Researcher: The target is the DUF448 domain-containing protein from Mycoplasmopsis synoviae.

Target sequence: MKNEKNNITRKCIVTSLILPVEKLTRFSFNKTTKELKLDIDKNLKSRGAYFLKNKDNWEILKKRRLLNKTFKYNFTIDIYNDIEKALWGTYEQEKNK

Starting nanobody, numbered sequentially along the chain: EVQLVESGGGVVQPGRSLRLSCAASGFTIGRKEMHWVRQAPGKGLEWIGNIFGEISPRYNPSLKSLVTISRDDSTNTLYLQMNSLRAEDTAIYYCARSDYVSLLSANPQGLQSWGKGTLVTVSS

Predicted structure:
Amino acid sequence: MKNEKNNITRKCIVTSLILPVEKLTRFSFNKTTKELKLDIDKNLKSRGAYFLKNKDNWEILKKRRLLNKTFKYNFTIDIYNDIEKALWGTYEQEKNK
Amino acid sequence: EVQLVESGGGVVQPGRSLRLSCAASGFTIGRKEMHWVRQAPGKGLEWIGNIFGEISPRYNPSLKSLVTISRDDSTNTLYLQMNSLRAEDTAIYYCARSDYVSLLSANPQGLQSWGKGTLVTVSS
């Protein structure tokens, strides 16, 4: 059974590195409700995809449309552009200082 | 403490326009995903749209041509512009905050902080 701390790991969909979930950015998608979420708290029940956040990995993810492959859904380039704004927008950069 | 206060509701004639406001306190409005949701008499919650950071606002496809969501960061205020109002637009209108980023439509049940709502009555 679980001890005091879950050491949950997941594979980054870009690099295939297996890392603790707290080091990864998570996307979740509920295909029934069509809800695609950037999940900071990692408490959502929908399917998840994990990604080691940096610009090089993001370029690969975007060019190869890895979210589409992972979730088996046709997200448009506009969705990818919006994700980029959410990950590296002005408010998010100030938050990370 | 997080507070959201809607205003601007009232009685309006069909075909007119109305702008609702949502004053936010306890957080910076641009740092959270903000939503408008409405509930018509006897109906469930209907998601209108959201706005977050530098992402263009997103709308319920059935309402997209009738509404515009905007934000004024200097006053920490969210707006809903509604045009060509119809009797079926009579509802309590809520602003709400999410702690995650939604990249398609959103489910109102997943929103964390809500205002008290403002009533809009469209009456001929």

Modeller: All structures and binding effects here are computed, not measured.

Researcher: What does R31V, in the binder's CDR1, do?

Modeller: Predicted binding is essentially unchanged. Binder Arg31 rests against target Tyr91 and forms a salt bridge with target Glu94. Valine keeps the tyrosine contact but cannot pair with the glutamate, which suggests the salt bridge adds little. The starting design remains the running best.

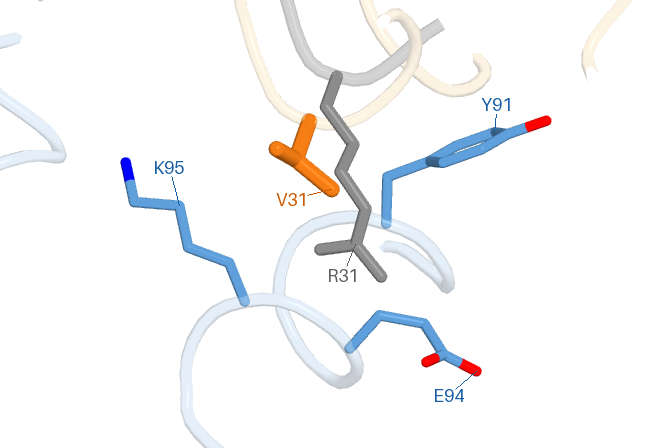
R31V with target Tyr91, Glu94 and Lys95, showing the old side chain in gray, the new one in orange and target residues in blue. In every panel, a dashed line is a polar contact in that particular model; the text goes by what most predictions agree on, which may be fewer bonds.

Researcher: And L104E, in CDR3?

Modeller: The modelled interaction gets weaker. Binder Leu104 nestles among the target's Leu36, Phe75 and Ile79. The mutant cannot be placed reliably, so its contacts are unknown, but a charged carboxylate would probably be costly to bury among those hydrophobic side chains. Leucine stays.

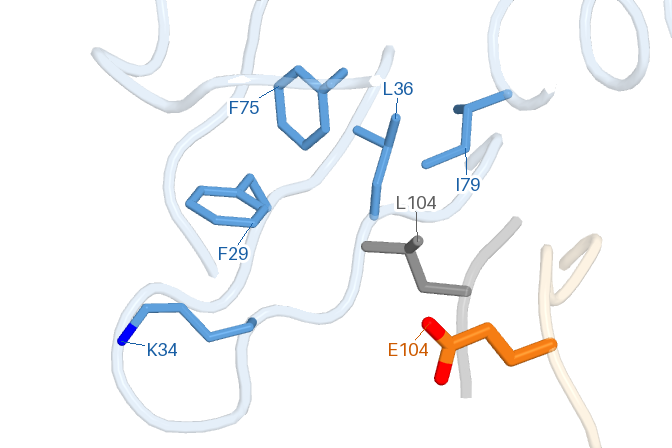
L104E beside target Leu36, Phe75 and Ile79.

Researcher: What about V101I/L103N, in the same loop?

Modeller: Predicted binding is much weaker. Binder Val101 and Leu103 make backbone hydrogen bonds to target Leu38 and Leu36, respectively, and pack against those strand residues. Leu103 also reaches the target helix at Asp82 and Ile83. The mutant has no trustworthy pose. Polar asparagine may spoil the packing, or isoleucine may crowd the strand, but their effects cannot be separated. Neither is kept.

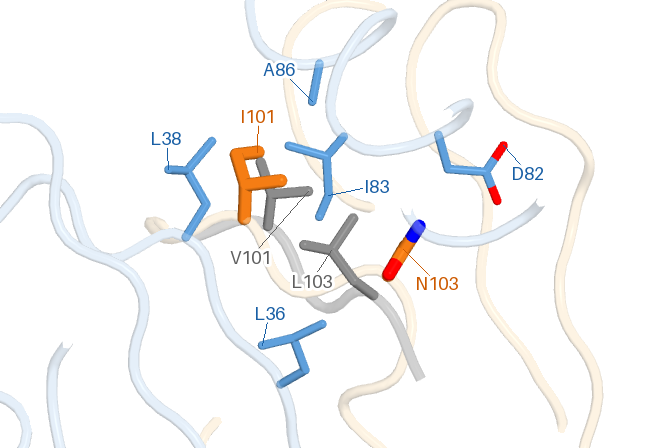
V101I/L103N laid onto the earlier design's pose, with target Leu36, Leu38, Asp82 and Ile83.

Researcher: How does R31D/Y100E fare?

Modeller: It reduces predicted binding and is dropped. In the running best, Arg31 pairs with target Glu94, and Tyr100 in CDR3 lies against target Lys37. Aspartate might repel the glutamate, while losing the ring might cost packing that an opposite charge near the lysine cannot replace. Both ideas are tentative, since the mutant's placement is uncertain.

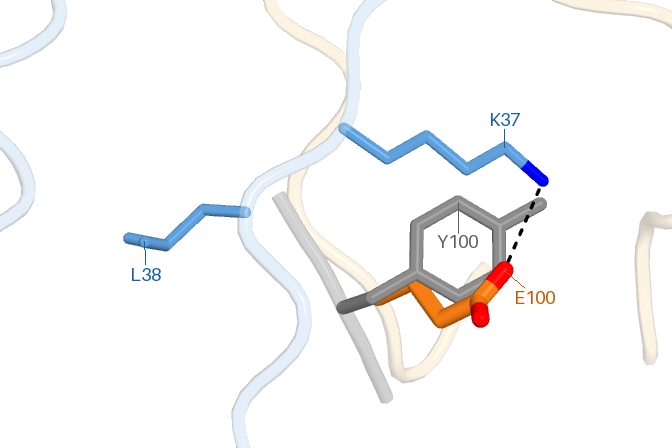
Y100E near target Lys37 and Leu38.

Researcher: What happens with R31N/L104I?

Modeller: Predicted binding stays about level, so the running best stands. Binder Ile104 meets target Leu36, Phe75 and Ile79 as leucine does, consistent with that patch accepting a similar aliphatic group. Binder Asn31 gives up arginine's contacts and only grazes target Lys95. Elsewhere, binder Glu54 loses its hydrogen bond to target Thr90, and binder Asp99 comes near the like-charged target Asp41.

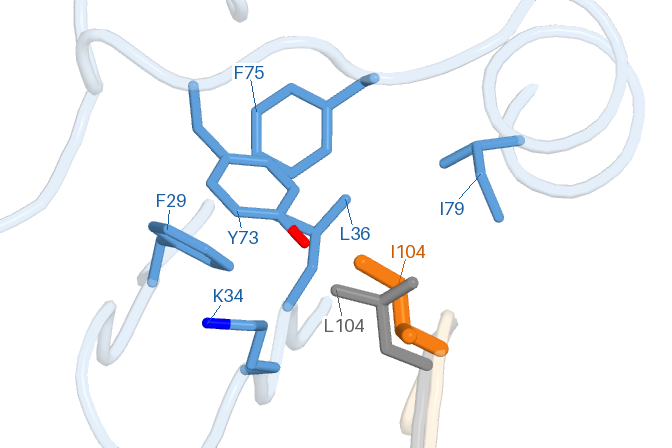
L104I among target Leu36, Tyr73, Phe75 and Ile79.

Researcher: And G53K, in CDR2?

Modeller: The modelled interaction is about as strong as before. Binder Gly53 just brushes target Tyr91, whereas lysine donates a hydrogen bond to the backbone of target Ala86. That bond may only repay the cost of restraining a long, well-hydrated side chain. Glycine stays.

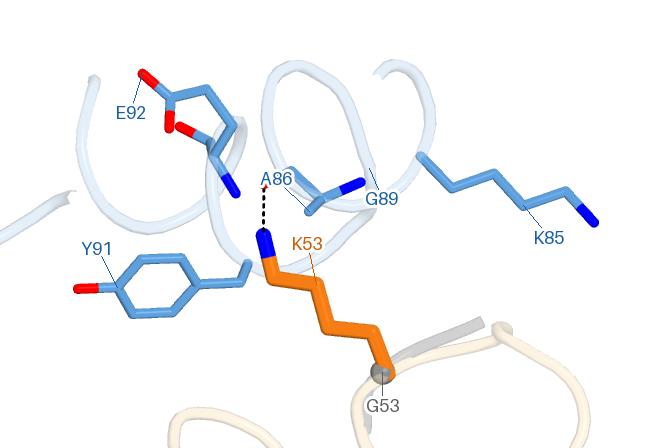
G53K with target Lys85, Ala86, Gly89 and Tyr91.

Researcher: What does R58K do, also in CDR2?

Modeller: Predicted binding is much stronger, and this mutant becomes the running best. Both arginine and lysine form a salt bridge with Asp82 on the target helix, and binder Val101 now also meets target Ala86. Lysine's compact charged tip may fit this site better, though such similar contacts do not explain the size of the gain.

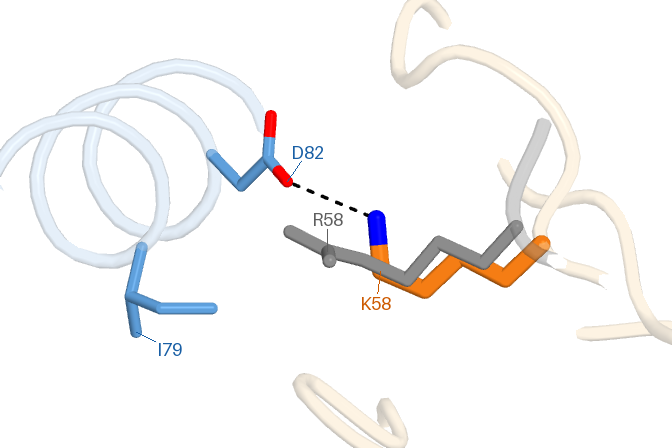
R58K beside target Ile79 and Asp82.

Researcher: With Lys58 in the binder, what about Y100W/L103I?

Modeller: Predicted binding is reduced, and neither edit carries forward. Binder Trp100 keeps tyrosine's contact with target Lys37 but loses the one with Leu44. Binder Ile103 retains leucine's contacts and adds target Ile79. Binder Leu104 and Asn107 gain hydrogen bonds to the target strand, while Val101 leaves target Ala86. The added contacts may hide a poorer fit of the larger ring or the beta-branched side chain, but the cause is unresolved.

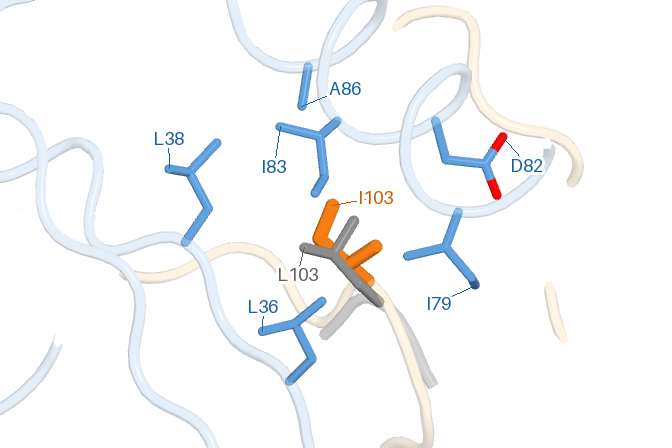
L103I among target Leu36, Ile79, Asp82 and Ile83.

Researcher: How does S105G, in CDR3, fare?

Modeller: The modelled interaction gets stronger, making this the running best. Binder Ser105 hydrogen-bonds to the target backbone at Thr33 and Lys34, while glycine merely skims Lys34 and Glu35. However, neighbouring binder Leu104 gains a backbone hydrogen bond with target Leu36 and packing against Tyr73, and binder Val101 shifts its packing from target Ala86 to Leu38. Glycine's flexibility plausibly lets the loop settle along the strand.

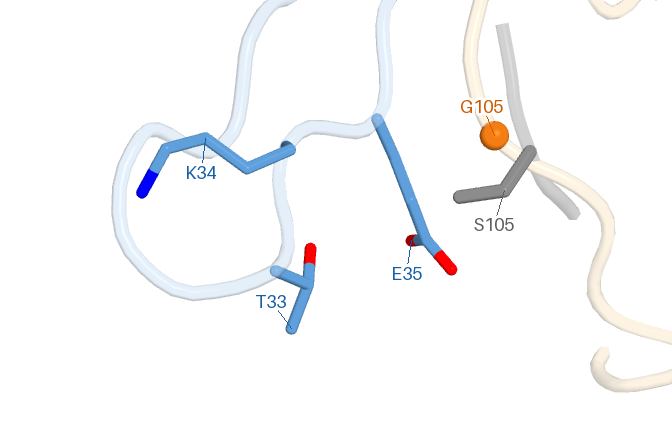
S105G alongside target Thr33, Lys34 and Glu35.

Researcher: On top of R58K/S105G, what does F52L/Y100W do?

Modeller: It leaves predicted binding far weaker, so both edits are dropped. In CDR2, binder Phe52 sits against target Ala86, whereas leucine meets Thr90. Binder Glu54 loses its hydrogen bonds to that threonine, and binder Arg31 comes off target Tyr91. Binder Trp100 keeps target Lys37 and adds Leu44. The losses cluster around the target helix, hinting at disturbed CDR2 packing, but neither edit is isolated.

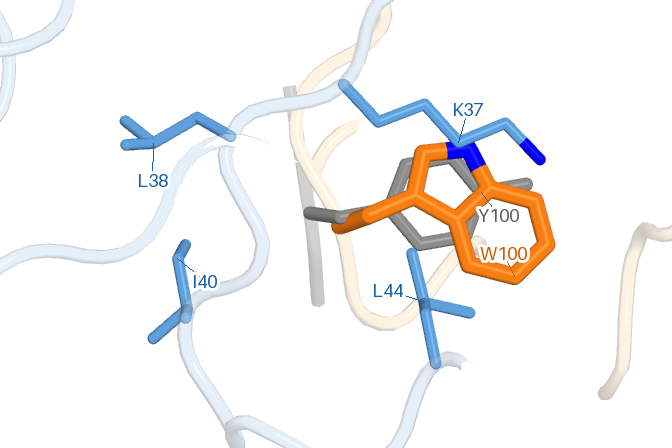
Y100W with target Lys37, Leu38, Ile40 and Leu44.

Researcher: And R31Q?

Modeller: There is no appreciable change in predicted binding. Binder Gln31 lies against target Tyr91 and Lys95, without arginine's salt bridge to Glu94. As with valine, a positive charge seems dispensable here. The running best keeps arginine.

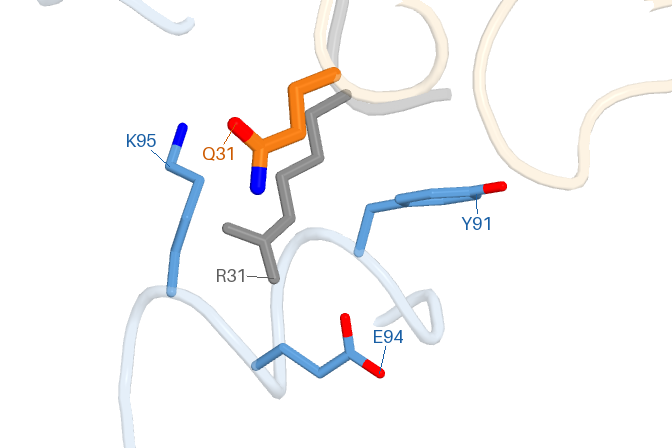
R31Q near target Tyr91, Glu94 and Lys95.

Researcher: What happens with G30S/K58N?

Modeller: Predicted binding is sharply reduced, and the pair is discarded. Binder Gly30, in CDR1, lightly touches target Tyr91, and binder Lys58 pairs with target Asp82; neither replacement holds a lasting contact. Binder Arg31, Glu54 and framework Asp73 also lose interactions with target Thr90 or Tyr91. Short, neutral asparagine cannot preserve the salt bridge, a likely cause, although serine could also alter the shape of CDR1.

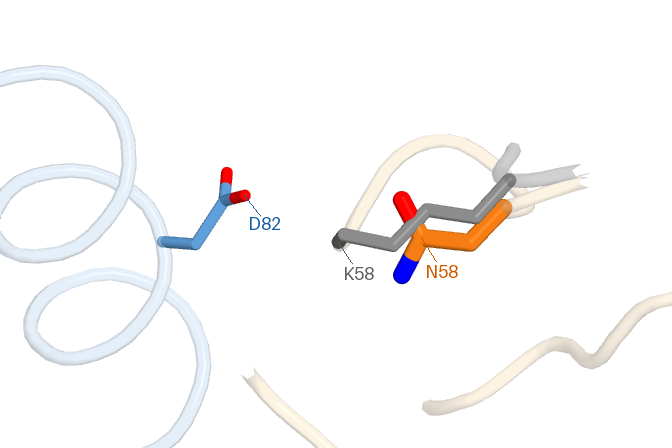
K58N with target Asp82.

Researcher: What about F52M?

Modeller: The modelled interaction gets weaker. Binder Met52 gives up phenylalanine's packing against target Ala86 and only grazes Ile40. Binder Asp73 gains contact with target Tyr91, evidently without compensating. A flat, rigid ring probably covers the small alanine better than a flexible chain does, and phenylalanine stays.

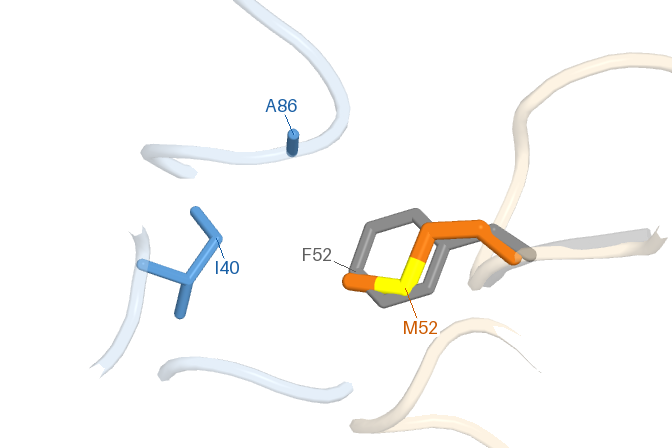
F52M near target Ile40 and Ala86.

Researcher: How does R31H fare?

Modeller: Predicted binding is effectively unchanged, as is the running best. Binder His31 keeps target Tyr91 and trades the Glu94 salt bridge for contact with Lys95. The binder's framework residues Arg71 and Asp73 gain packing against that tyrosine, while Val101 loses its packing against target Leu38. These shifts appear minor or offsetting.

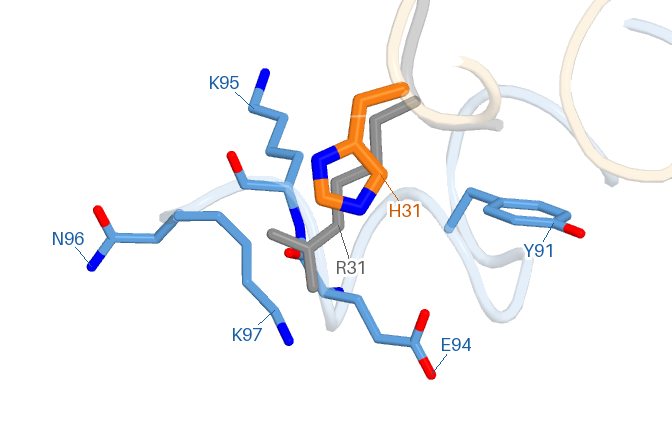
R31H beside target Tyr91, Glu94 and Lys95.

Researcher: And R31K/L104F?

Modeller: Predicted binding is much weaker, so neither is kept. Binder Lys31 has no persistent partner. Binder Phe104 retains the backbone bond to target Leu36 and contacts with Lys34, Tyr73, Phe75 and Ile79, but stops packing against Leu36. Binder Leu103 also swaps target Asp82 for Lys37. Given the tolerance at position 31, I suspect the bulky ring displaces CDR3, though the pair cannot establish that.

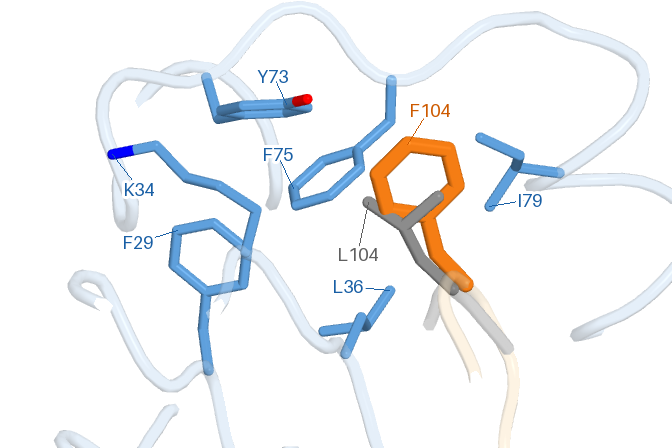
L104F among target Lys34, Leu36, Tyr73, Phe75 and Ile79.

Researcher: What does R31W do?

Modeller: The modelled interaction holds roughly steady. Binder Trp31 leans on target Tyr91 and Lys95 and lacks the Glu94 salt bridge, while binder Glu54, Arg71 and Asp73 gain packing around the tyrosine. Even a large ring brings no clear benefit or penalty, suggesting a roomy site that contributes little. Arginine stays.

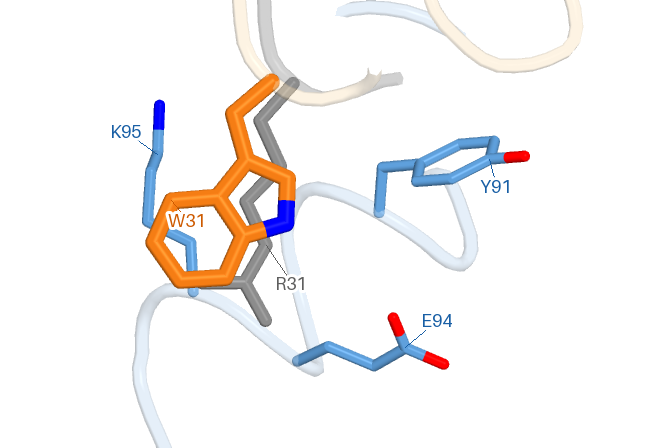
R31W with target Tyr91, Glu94 and Lys95.

Researcher: What about I55L, in CDR2?

Modeller: Predicted binding is reduced, so isoleucine is retained. Both side chains lie against Asp82 and Lys85 on the target helix, and binder Tyr100 gains contact with target Leu44. The contacts do not explain the loss; isoleucine's branching near the backbone may better support the loop's shape.

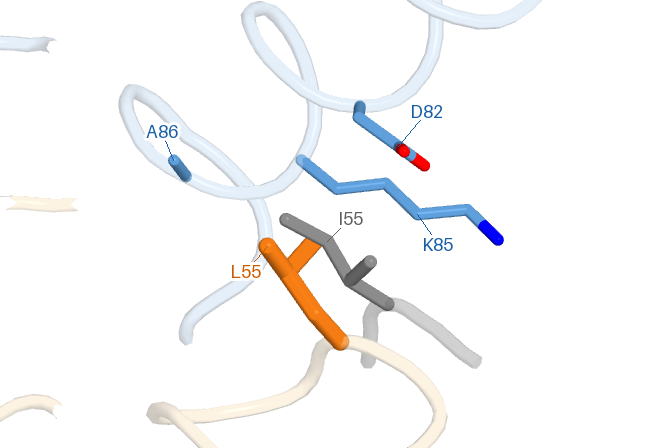
I55L alongside target Asp82, Lys85 and Ala86.

Researcher: And V101T, in CDR3?

Modeller: The modelled interaction gets far weaker, and valine stays. Binder Thr101 preserves both the backbone bond and the packing with target Leu38, while binder Leu103 exchanges target Asp82 for Lys37. Threonine has nearly valine's shape but replaces a methyl with a hydroxyl. The likely penalty is stripping water from that polar group to set it against a hydrophobic surface.

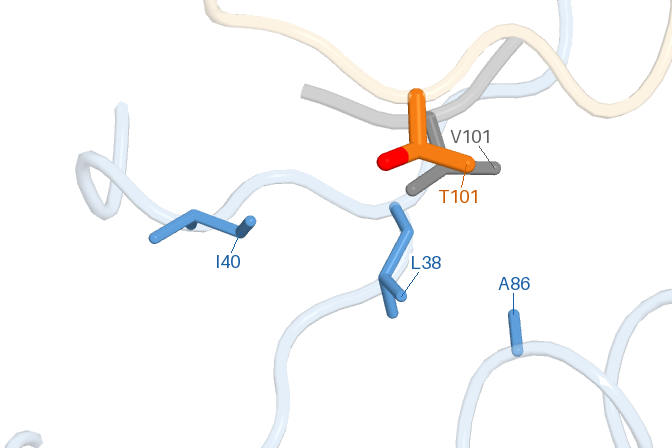
V101T near target Leu38, Ile40 and Ala86.

Researcher: What happens with D99N/A106V, both in CDR3?

Modeller: Predicted binding is improved, and this mutant becomes the running best. Binder Asp99 brushes target Ile40, while asparagine brushes both Ile40 and Asp41. Binder Ala106 has no stable partner, and valine just reaches target Glu35. Binder Tyr100 and Leu103 gain packing with target Leu44 and Lys37, respectively. Removing a negative charge near Asp41 may ease repulsion, but either edit could be responsible.

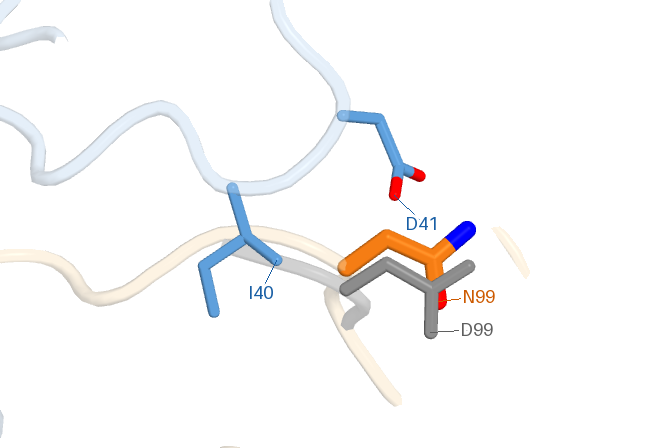
D99N beside target Ile40 and Asp41.

Researcher: Which design is best overall?

Modeller: The one carrying R58K/D99N/S105G/A106V. Its predicted binding is much stronger than the starting design's, and its interface is modelled with confidence.

Final sequence: EVQLVESGGGVVQPGRSLRLSCAASGFTIGRKEMHWVRQAPGKGLEWIGNIFGEISPKYNPSLKSLVTISRDDSTNTLYLQMNSLRAEDTAIYYCARSNYVSLLGVNPQGLQSWGKGTLVTVSS

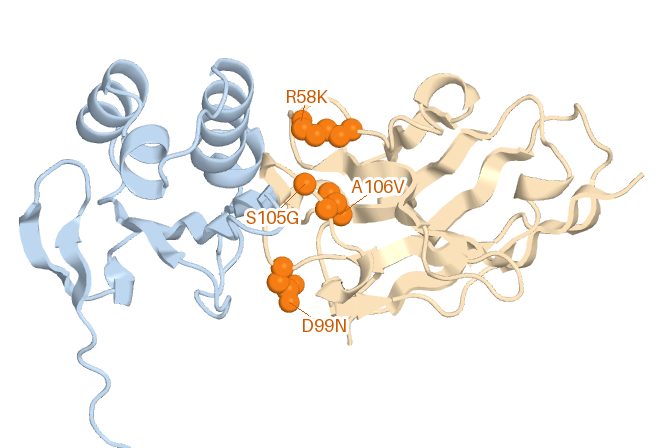
The whole final complex, with the target pale blue, the binder pale orange and side chains that differ from the start as orange spheres.

Researcher: What does this target want from a binder?

Modeller: The predictions favor a CDR3 that pairs its backbone with the target strand at Leu36 and Leu38 and covers the nearby hydrophobic surface with aliphatic side chains. Binder Val101, Leu103 and Leu104 do this, and isoleucine appears acceptable at 104. Glycine is preferred to serine at 105, Asn99 and Val106 are favored as a pair, and tyrosine is the safest choice at 100, though it is never changed alone.

Along the target helix, they favor binder Lys58 opposite target Asp82, aromatic Phe52 over target Ala86, and beta-branched Ile55 against target Asp82 and Lys85. Binder Glu54 hydrogen-bonds to target Thr90, and framework Arg71 and Asp73 to target Tyr91, although no edit tests them directly. Binder position 31 accepts varied side chains.

The predictions argue against threonine at binder position 101, glutamate at 104, methionine at 52 and leucine at 55. Paired edits also caution against asparagine at 58 or 103 and a bulky ring at 104. Overall, matching shape and polarity appears to matter more for predicted binding than simply adding contacts.